# Tuning a nanobody against a DUF4326 protein

An aspartate sits in a loop just past the end of a helix, a negative charge at the edge of a patch of leucines and alanines flanked by arginines. It belongs to our target, a DUF4326 domain-containing protein from Sphingomonadaceae.

Target sequence: MITGNRRASGPPETFGNRPRRLQRTRRRNAFTPAGAIYVGRPTLWSNPFAGRPHIGHARSVILYRAWLADDLTPRILAAAGFGMDEIRTLARWRRRLLKALPRIAGKNLQCWCPTTSSWCHADVLLALANGATAE

Starting nanobody: QVQLQESGGGLVQAGGSLRLSCAASGSISSKSIMGWYRQAPGKQREFVAISSSGGTVYAGSVKGRFTISRDNAKNTVYLQMNSLEPEDTAVYYCNVLTIRGIYWGQGTQVTVSA

Folding the sequences together gives this model.
């Protein structure tokens, strides 16, 4: 029924509380704005699939989402180059990340990706922590 | 593809209870993250609760009053809402996180009158 409406689907402007993605830059000391949370390495929130051999950036974000959804089997992870110790670490990490999700609810999330990038793991976190309108 | 359908919303007096249901159609893993979110008029959509293979997580404002549960045989997640307050008035949405993305229901209205 809802038409996915205008304000929700368009650029949010006057509803300025909406948590959004921010870009971290090395200009001005990689500053993290007050109230924002940096979600890149080496934080709990980082993407373990980013920067790995033979995994492009977009695929790393898809794997991040699948990992959080518990849809990556050990066989798939092994084929992507993860060893058994890493696979166990990923399972524990996922659990810790989800338990900590309330800590980032309502907050802007900062990563190194340009805010215009179509692929960023911070968008997965924003959706889970805040219920951003999915599409 | 996954489709979600919420039910169980309605009007209830403060102190009352409601149970929301969200049935998923299509193929989802019993380990997928399913959750409840809400949006009150003039406010941002906010996290309420999620159910995952690692357990449940609640927003602080509902902890102790709301309980998320899941029936994997029916691919359905529930939200039992007790001790309702007028501040709980919102449209409640369920979702599921999958490898293809996040799928949302259309929402169900919950109104808590004083």
């Amino acid at each position: 029924m809802i038409t996915g409406n205008r304000r929700a689907s368009g650029p949010p402007e006057t509803f300025g509380n909406r948590p959004r993605r921010l870009q971290r830059t090395r200009r001005r000391n990689a500053f993290t704005p007050a109230g924002a949370i940096y979600v890149g390495r080496p934080t709990l929130w980082s993407n373990p699939f980013a920067g790995r051999p033979h995994i492009g950036h977009a695929r790393s974000v898809i794997l991040y989402r699948a990992w959080l959804a518990d849809d990556l089997t050990p066989r798939i992870l092994a084929a992507a180059g993860f060893g058994m110790d890493e696979i166990r670490t990923l399972a524990r990490w996922r659990r810790r990340l989800l338990k900590a999700l309330p800590r980032i609810a309502g907050k802007n999330l900062q990563c190194w990706c340009p805010t215009t990038s179509s692929w960023c793991h911070a968008d997965v976190l924003l959706a889970l922590a805040n219920g951003a309108t999915a599409e | 593809q996954v489709q979600l359908q919420e039910s169980g919303g309605g009007l209830v007096q403060a102190g009352g209870s409601l149970r929301l249901s969200c049935a998923a159609s299509g193929s989802i893993s019993s380990k997928s993250i399913m959750g409840w979110y809400r949006q009150a008029p003039g406010k941002q959509r906010e996290f309420v609760a999620i159910s995952s293979s690692g357990g449940t997580v609640y927003a602080g404002s509902v902890k102790g009053r709301f309980t998320i549960s899941r029936d994997n045989a029916k691919n359905t997640v529930y939200l039992q809402m007790n001790s309702l307050e007028p501040e709980d008035t919102a449209v409640y949405y369920c979702n599921v996180l999958t490898i293809r993305g996040i799928y949302w229901g259309q929402g169900t209205q919950v109104t808590v009158s004083a």

Nothing here is measured in a lab: the structures and the outcomes all come from computation. Numbering runs sequentially along each chain, without an antibody scheme.

That aspartate is target Asp70. In the starting model, binder Lys31 rests against it, and binder Ser53 hydrogen bonds to both it and target Arg94. Binder Ile33 and Leu97 cover the greasy patch around target Leu68. A script picks the edits, and each mutant is built on the running best and compared with it.

## Mutant 1: Val57Lys, Ile99Lys

With Val57Lys and Ile99Lys, the predicted complex seems far more loosely bound. In the starting design, Val57 in CDR2 leans on target Pro102, while Ile99 in CDR3 touches target Ala66 and hydrogen bonds through its backbone to target Arg65. The mutant has no reliable docking position, so we cannot tell which new charge is the trouble.

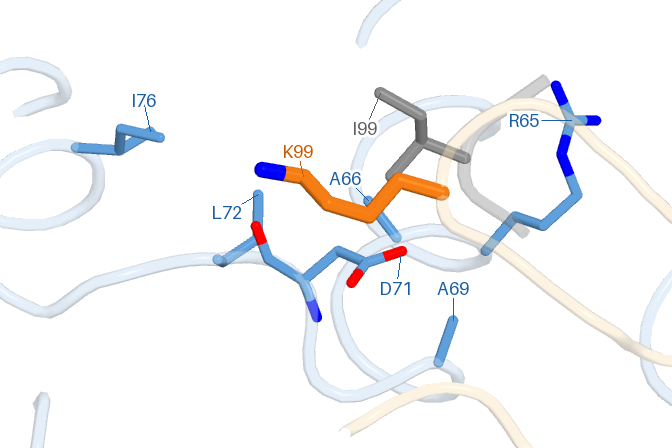
Ile99Lys laid onto the earlier pose near target Arg65, Ala66 and Asp71, with the old side chain gray, the new one orange and target residues blue. Here and below, any dashes link polar atoms that lie close in one sampled model; a bond that most other predictions lack is treated as absent in the text.

## Mutant 2: Lys31Arg, Ser52Thr, Ser53Arg

This mutant's predicted affinity probably stays level with the running best. Arg31 in CDR1 adds a salt bridge and a hydrogen bond with target Asp70, and reaches Thr73. In CDR2, Thr52 sits more firmly against target Leu98. Arg53 also pairs with Asp70, but gives up serine's hydrogen bonds to Asp70 and Arg94. Gains and losses may cancel, and the starting design stays.

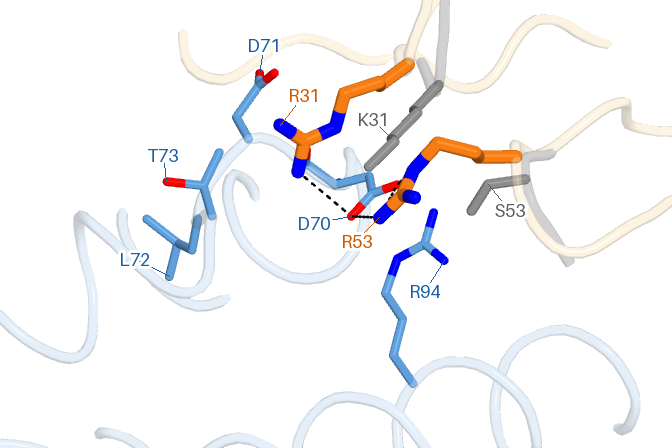
Lys31Arg and Ser53Arg beside target Asp70, Thr73 and Arg94.

## Mutant 3: Val57Ile, Leu97Ile, Thr98Ser

These edits give a binder predicted to be far looser than the running best, with no dependable pose. Before them, Val57 meets target Pro102, Thr98 only grazes the target, and Leu97 in CDR3 spans target Arg65, Leu68, Ala69 and Leu128. Isoleucine branches closer to the backbone than leucine and may fit that patch poorly, though any of the edits could be responsible.

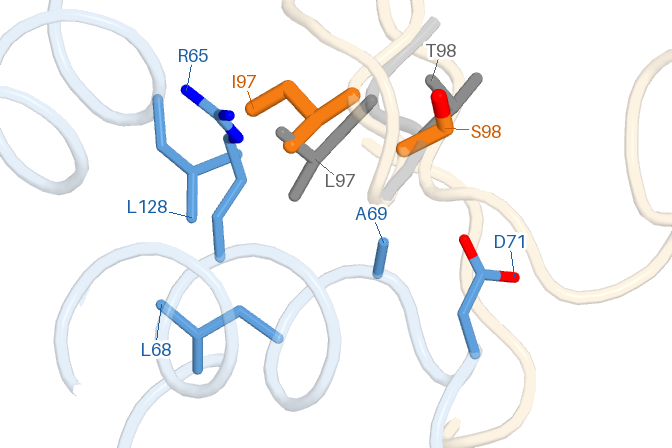
Leu97Ile and Thr98Ser near target Arg65, Leu68, Ala69 and Leu128.

## Mutant 4: Ile99Tyr

The computed verdict on Ile99Tyr is that it stabilizes binding. Tyrosine keeps the backbone hydrogen bond to target Arg65 and the contact with Ala66. It also lies against target Asp71 and forms a backbone hydrogen bond to it, which plausibly steadies CDR3. This becomes the running best.

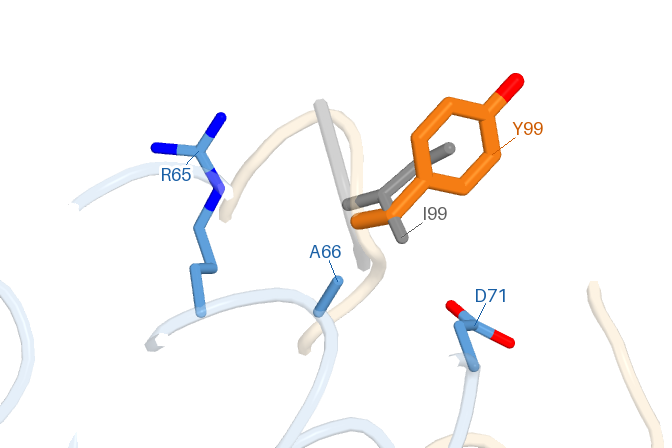
Ile99Tyr with target Arg65, Ala66 and Asp71.

## Mutant 5: Tyr99Glu, Ile102Val

This pair is one to drop, as it is expected to bind far worse. The model cannot place it with confidence. Glutamate puts a negative charge where Tyr99 touches target Asp71, so repulsion is a reasonable guess. But valine also shortens the CDR3 side chain that meets target Ala127.

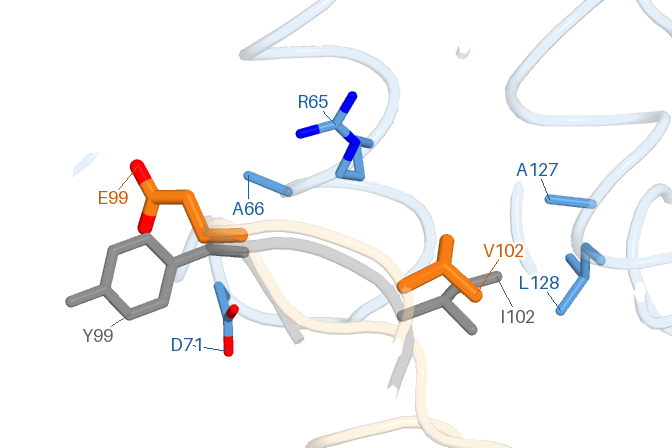
Tyr99Glu and Ile102Val near target Arg65, Asp71 and Ala127.

## Mutant 6: Tyr99Lys

From what the model says, Tyr99Lys likely leaves binding unchanged. Lysine keeps the backbone bond to target Arg65 and trades the one to Asp71 for a salt bridge. Tyr99 stays. Since lysine is tolerated here, suspicion for mutant 1 shifts toward Val57Lys.

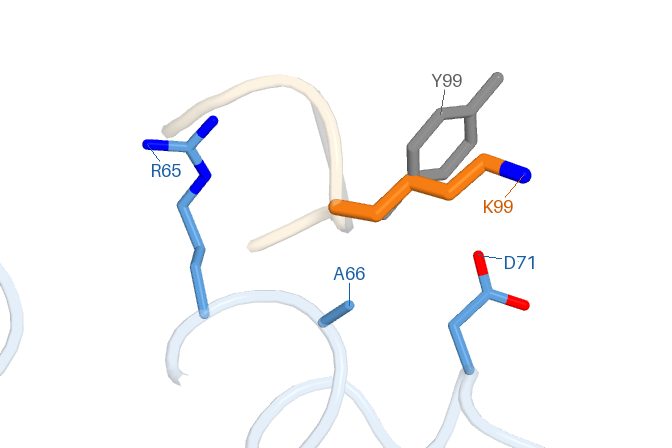
Tyr99Lys with target Arg65, Ala66 and Asp71.

## Mutant 7: Gly54Thr, Tyr58Leu, Thr98Gln

With these edits, the modelled complex seems more tightly bound. Gly54 in CDR2 hardly reaches the target, whereas Thr54 rests against target Arg95. Positions 58 and 98 remain marginal. Elsewhere, framework Arg45 gains a hydrogen bond to the backbone of target Gly131 and framework Phe47 meets target Leu101, though Leu97 loses target Leu68. Thr54 is a plausible contributor, but no edit is isolated. All three enter the running best.

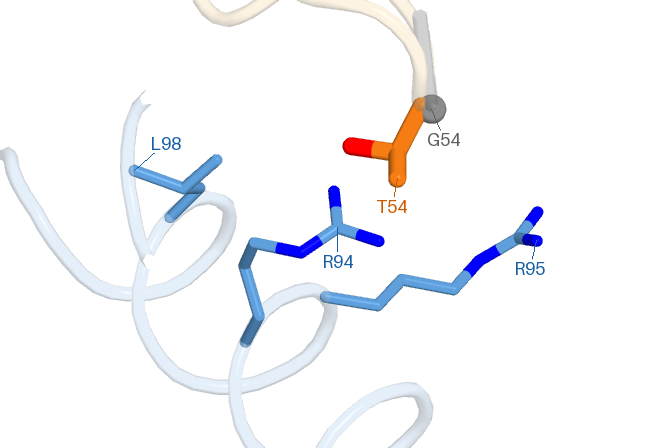
Gly54Thr beside target Arg94, Arg95 and Leu98.

## Mutant 8: Lys31Glu, Leu97Ile

This mutant's predicted affinity probably sinks far below the running best, and no trustworthy pose emerges. Glutamate replaces a lysine lying against target Asp70, inviting repulsion. Isoleucine reshapes the side chain covering target Arg65, Ala69 and Leu128. Leu97Ile also appears in mutant 3, which is suggestive, but it has company both times.

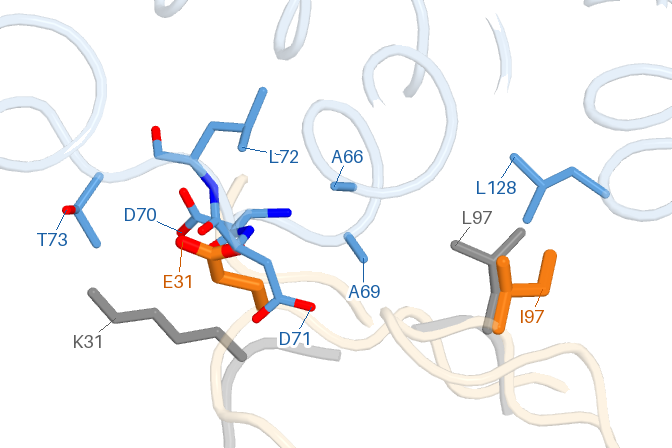
Leu97Ile and Lys31Glu laid onto the earlier pose near target Ala69, Asp70 and Leu128.

## Mutant 9: Ser52Arg

Ser52Arg gives a binder predicted to be much looser than the running best. Ser52 only brushes target Leu98, yet with arginine the model finds no convincing complex. A long, positive side chain may be too bulky here, or unwelcome near target Arg94, Arg95 and Lys99.

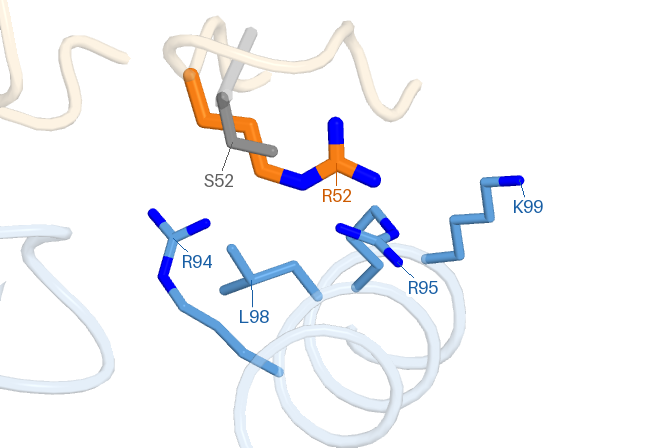
Ser52Arg near target Arg94, Arg95, Leu98 and Lys99.

## Mutant 10: Thr54Ile

The model's verdict on Thr54Ile is neutral for binding. Isoleucine keeps the contact with target Arg95 and extends to Leu98 and Lys99, while framework Trp104 loses touch with target Gly131. The extra greasy contact brings no net gain, so Thr54 stays.

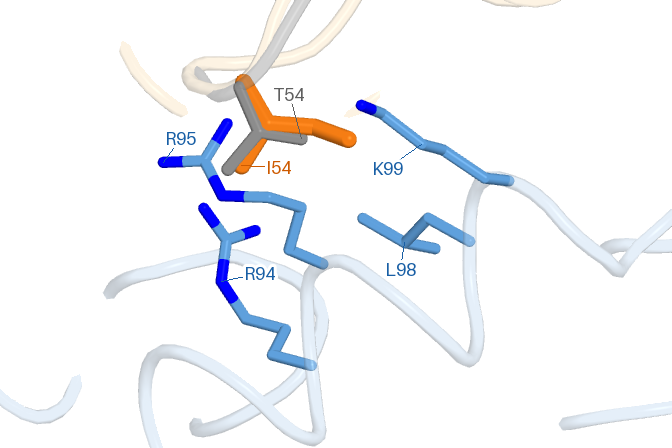
Thr54Ile with target Arg95, Leu98 and Lys99.

## Mutant 11: Gln98Trp

Gln98Trp is predicted to bring no gain and no loss. Glutamine skims target Arg65, Ala69 and Asp71. Tryptophan forms a backbone hydrogen bond to Arg65, but its large ring finds no steady packing, suggesting that this side chain matters little. Gln98 stays.

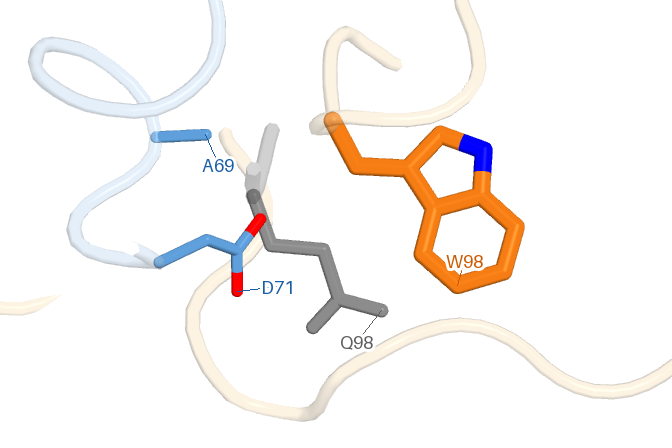
Gln98Trp near target Ala69 and Asp71.

## Mutant 12: Gln98Thr, Tyr99Gly

According to the model, these edits likely enhance binding. Position 98 returns to its original threonine and remains marginal. Gly99 gives up tyrosine's contacts with target Ala66 and Asp71, keeping only the backbone bond to Arg65. The contacts do not explain the gain, though glycine may let CDR3 bend more comfortably. This is the new running best.

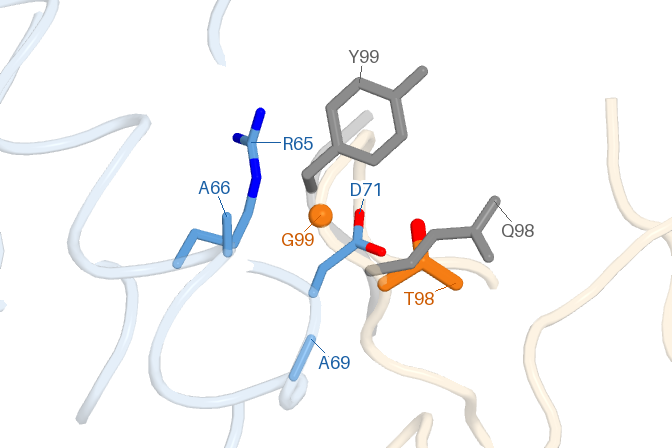
Tyr99Gly and Gln98Thr near target Arg65, Ala66, Ala69 and Asp71.

## Mutant 13: Asn95Ile

With Asn95Ile, the predicted complex seems more loosely bound. Asparagine, at the base of CDR3, lightly touches target Ala127 and Gly131, while isoleucine just reaches Leu128. The whole binder shifts, pulling Ile33 off target Leu68 and Leu128, and Lys31 off Asp70. The small polar residue may help seat the binder, and it stays.

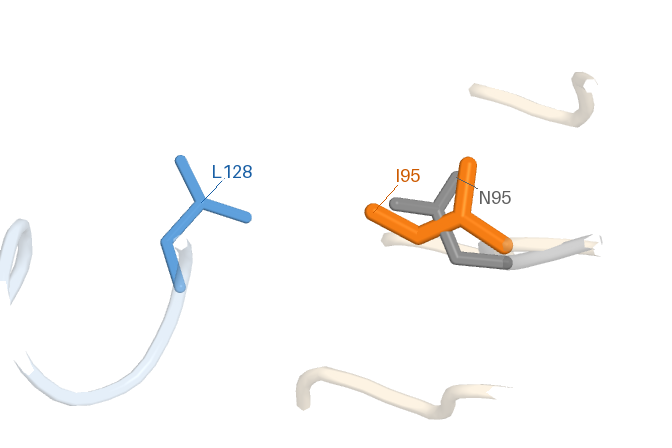
Asn95Ile near target Leu128, with the old binder laid onto the new pose.

## Mutant 14: Ile33Leu, Ser52Asp, Tyr103Ile

This mutant's computed affinity probably falls far below the running best. Leu33 in CDR1 keeps target Leu98 and Leu128 but loses Leu68 and Ala69. Asp52 gains a salt bridge to target Arg94, yet sits close to the like-charged Asp70, and binder Ser53 loses its hold on Asp70. Position 103 has no steady contact either way. Thinner packing and repulsion could both contribute.

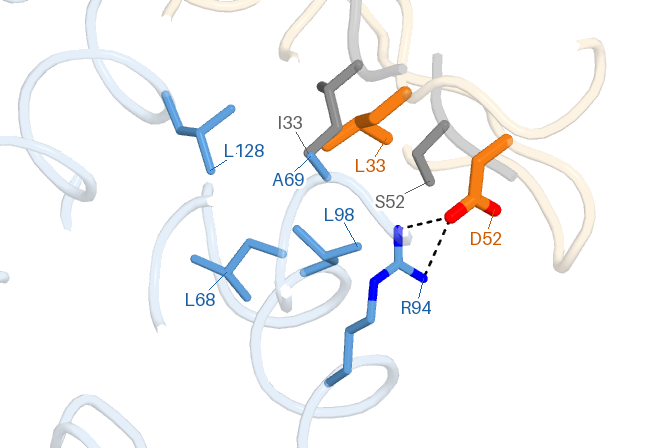
Ile33Leu and Ser52Asp among target Leu68, Ala69, Arg94, Leu98 and Leu128.

## Mutant 15: Ser53Ile, Leu97Val

This pair gives a binder predicted to be far looser than the running best. Ile53 still touches target Asp70, but has no hydroxyl to bond with it or Arg94. The shorter Val97 keeps target Leu128 and loses Arg65, Leu68 and Ala69. Either loss could account for the drop.

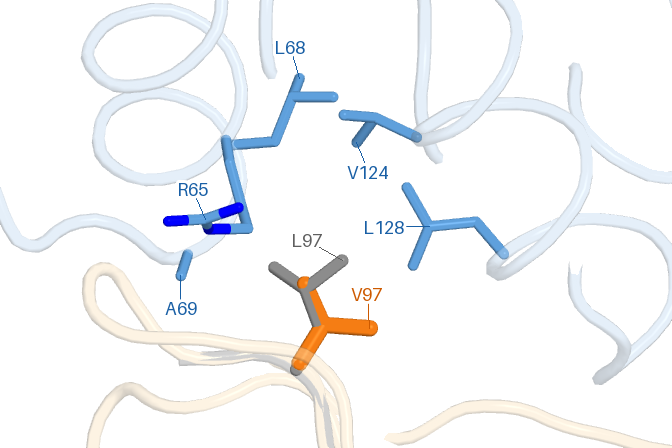
Leu97Val near target Arg65, Leu68, Ala69 and Leu128.

## Mutant 16: Ile33Asp, Ser53Thr, Thr54Tyr

The computed verdict on these edits is strongly destabilizing, with no credible pose. Aspartate puts a charge where Ile33 lies among target Leu68, Ala69, Leu98 and Leu128, which seems the likeliest cause. Still, Thr53 adds a methyl group beside target Asp70 and Arg94, and Tyr54 adds bulk beside Arg95.

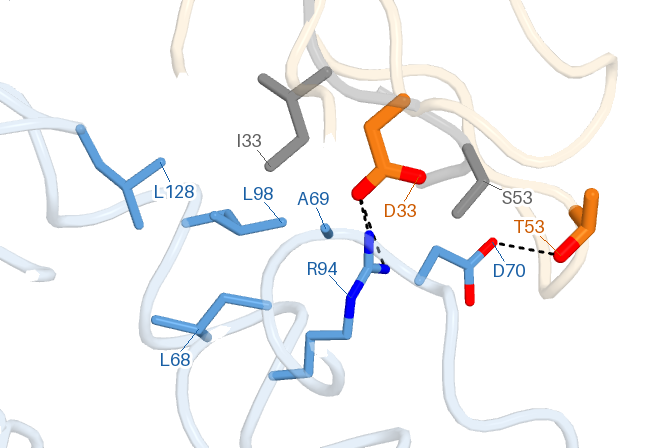
Ile33Asp and Ser53Thr near target Leu68, Asp70, Arg94, Leu98 and Leu128.

## What this target wants

The best design is mutant 12, which differs from the start by Gly54Thr, Tyr58Leu and Ile99Gly. It is predicted to bind far better than the starting nanobody, with a confidently modelled interface.

Final nanobody: QVQLQESGGGLVQAGGSLRLSCAASGSISSKSIMGWYRQAPGKQREFVAISSSTGTVLAGSVKGRFTISRDNAKNTVYLQMNSLEPEDTAVYYCNVLTGRGIYWGQGTQVTVSA

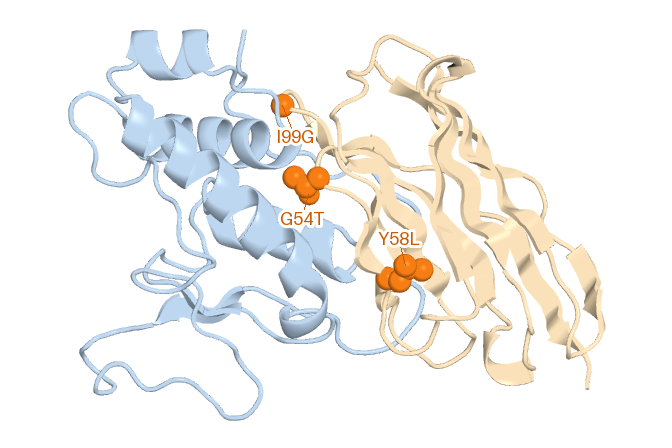
The final complex, with the target pale blue, the binder pale orange and side chains that differ from the start as orange spheres.

The predictions favor a hydrophobic center, with binder Ile33 and Leu97 over target Leu68, Ala69 and Leu128, and Val57 against target Pro102. Every mutant that alters these positions fares far worse, although always alongside other edits. Framework Tyr37, Arg45, Phe47 and Trp104, never edited, extend the interface, notably along target Leu128 to Ala132.

Around target Asp70, the models favor lysine or arginine at binder position 31, a small uncharged residue at 52, and a hydrogen-bonding serine at 53, where arginine is tolerated in combination. Threonine or isoleucine at 54 covers target Arg95. Position 98 is permissive, and 99 holds target Arg65 through its backbone, with glycine in the best design.

The predictions argue most directly against arginine at 52 and isoleucine at 95. Less certainly, they advise against negative charges near target Asp70 and Asp71, and against any charge in the hydrophobic center.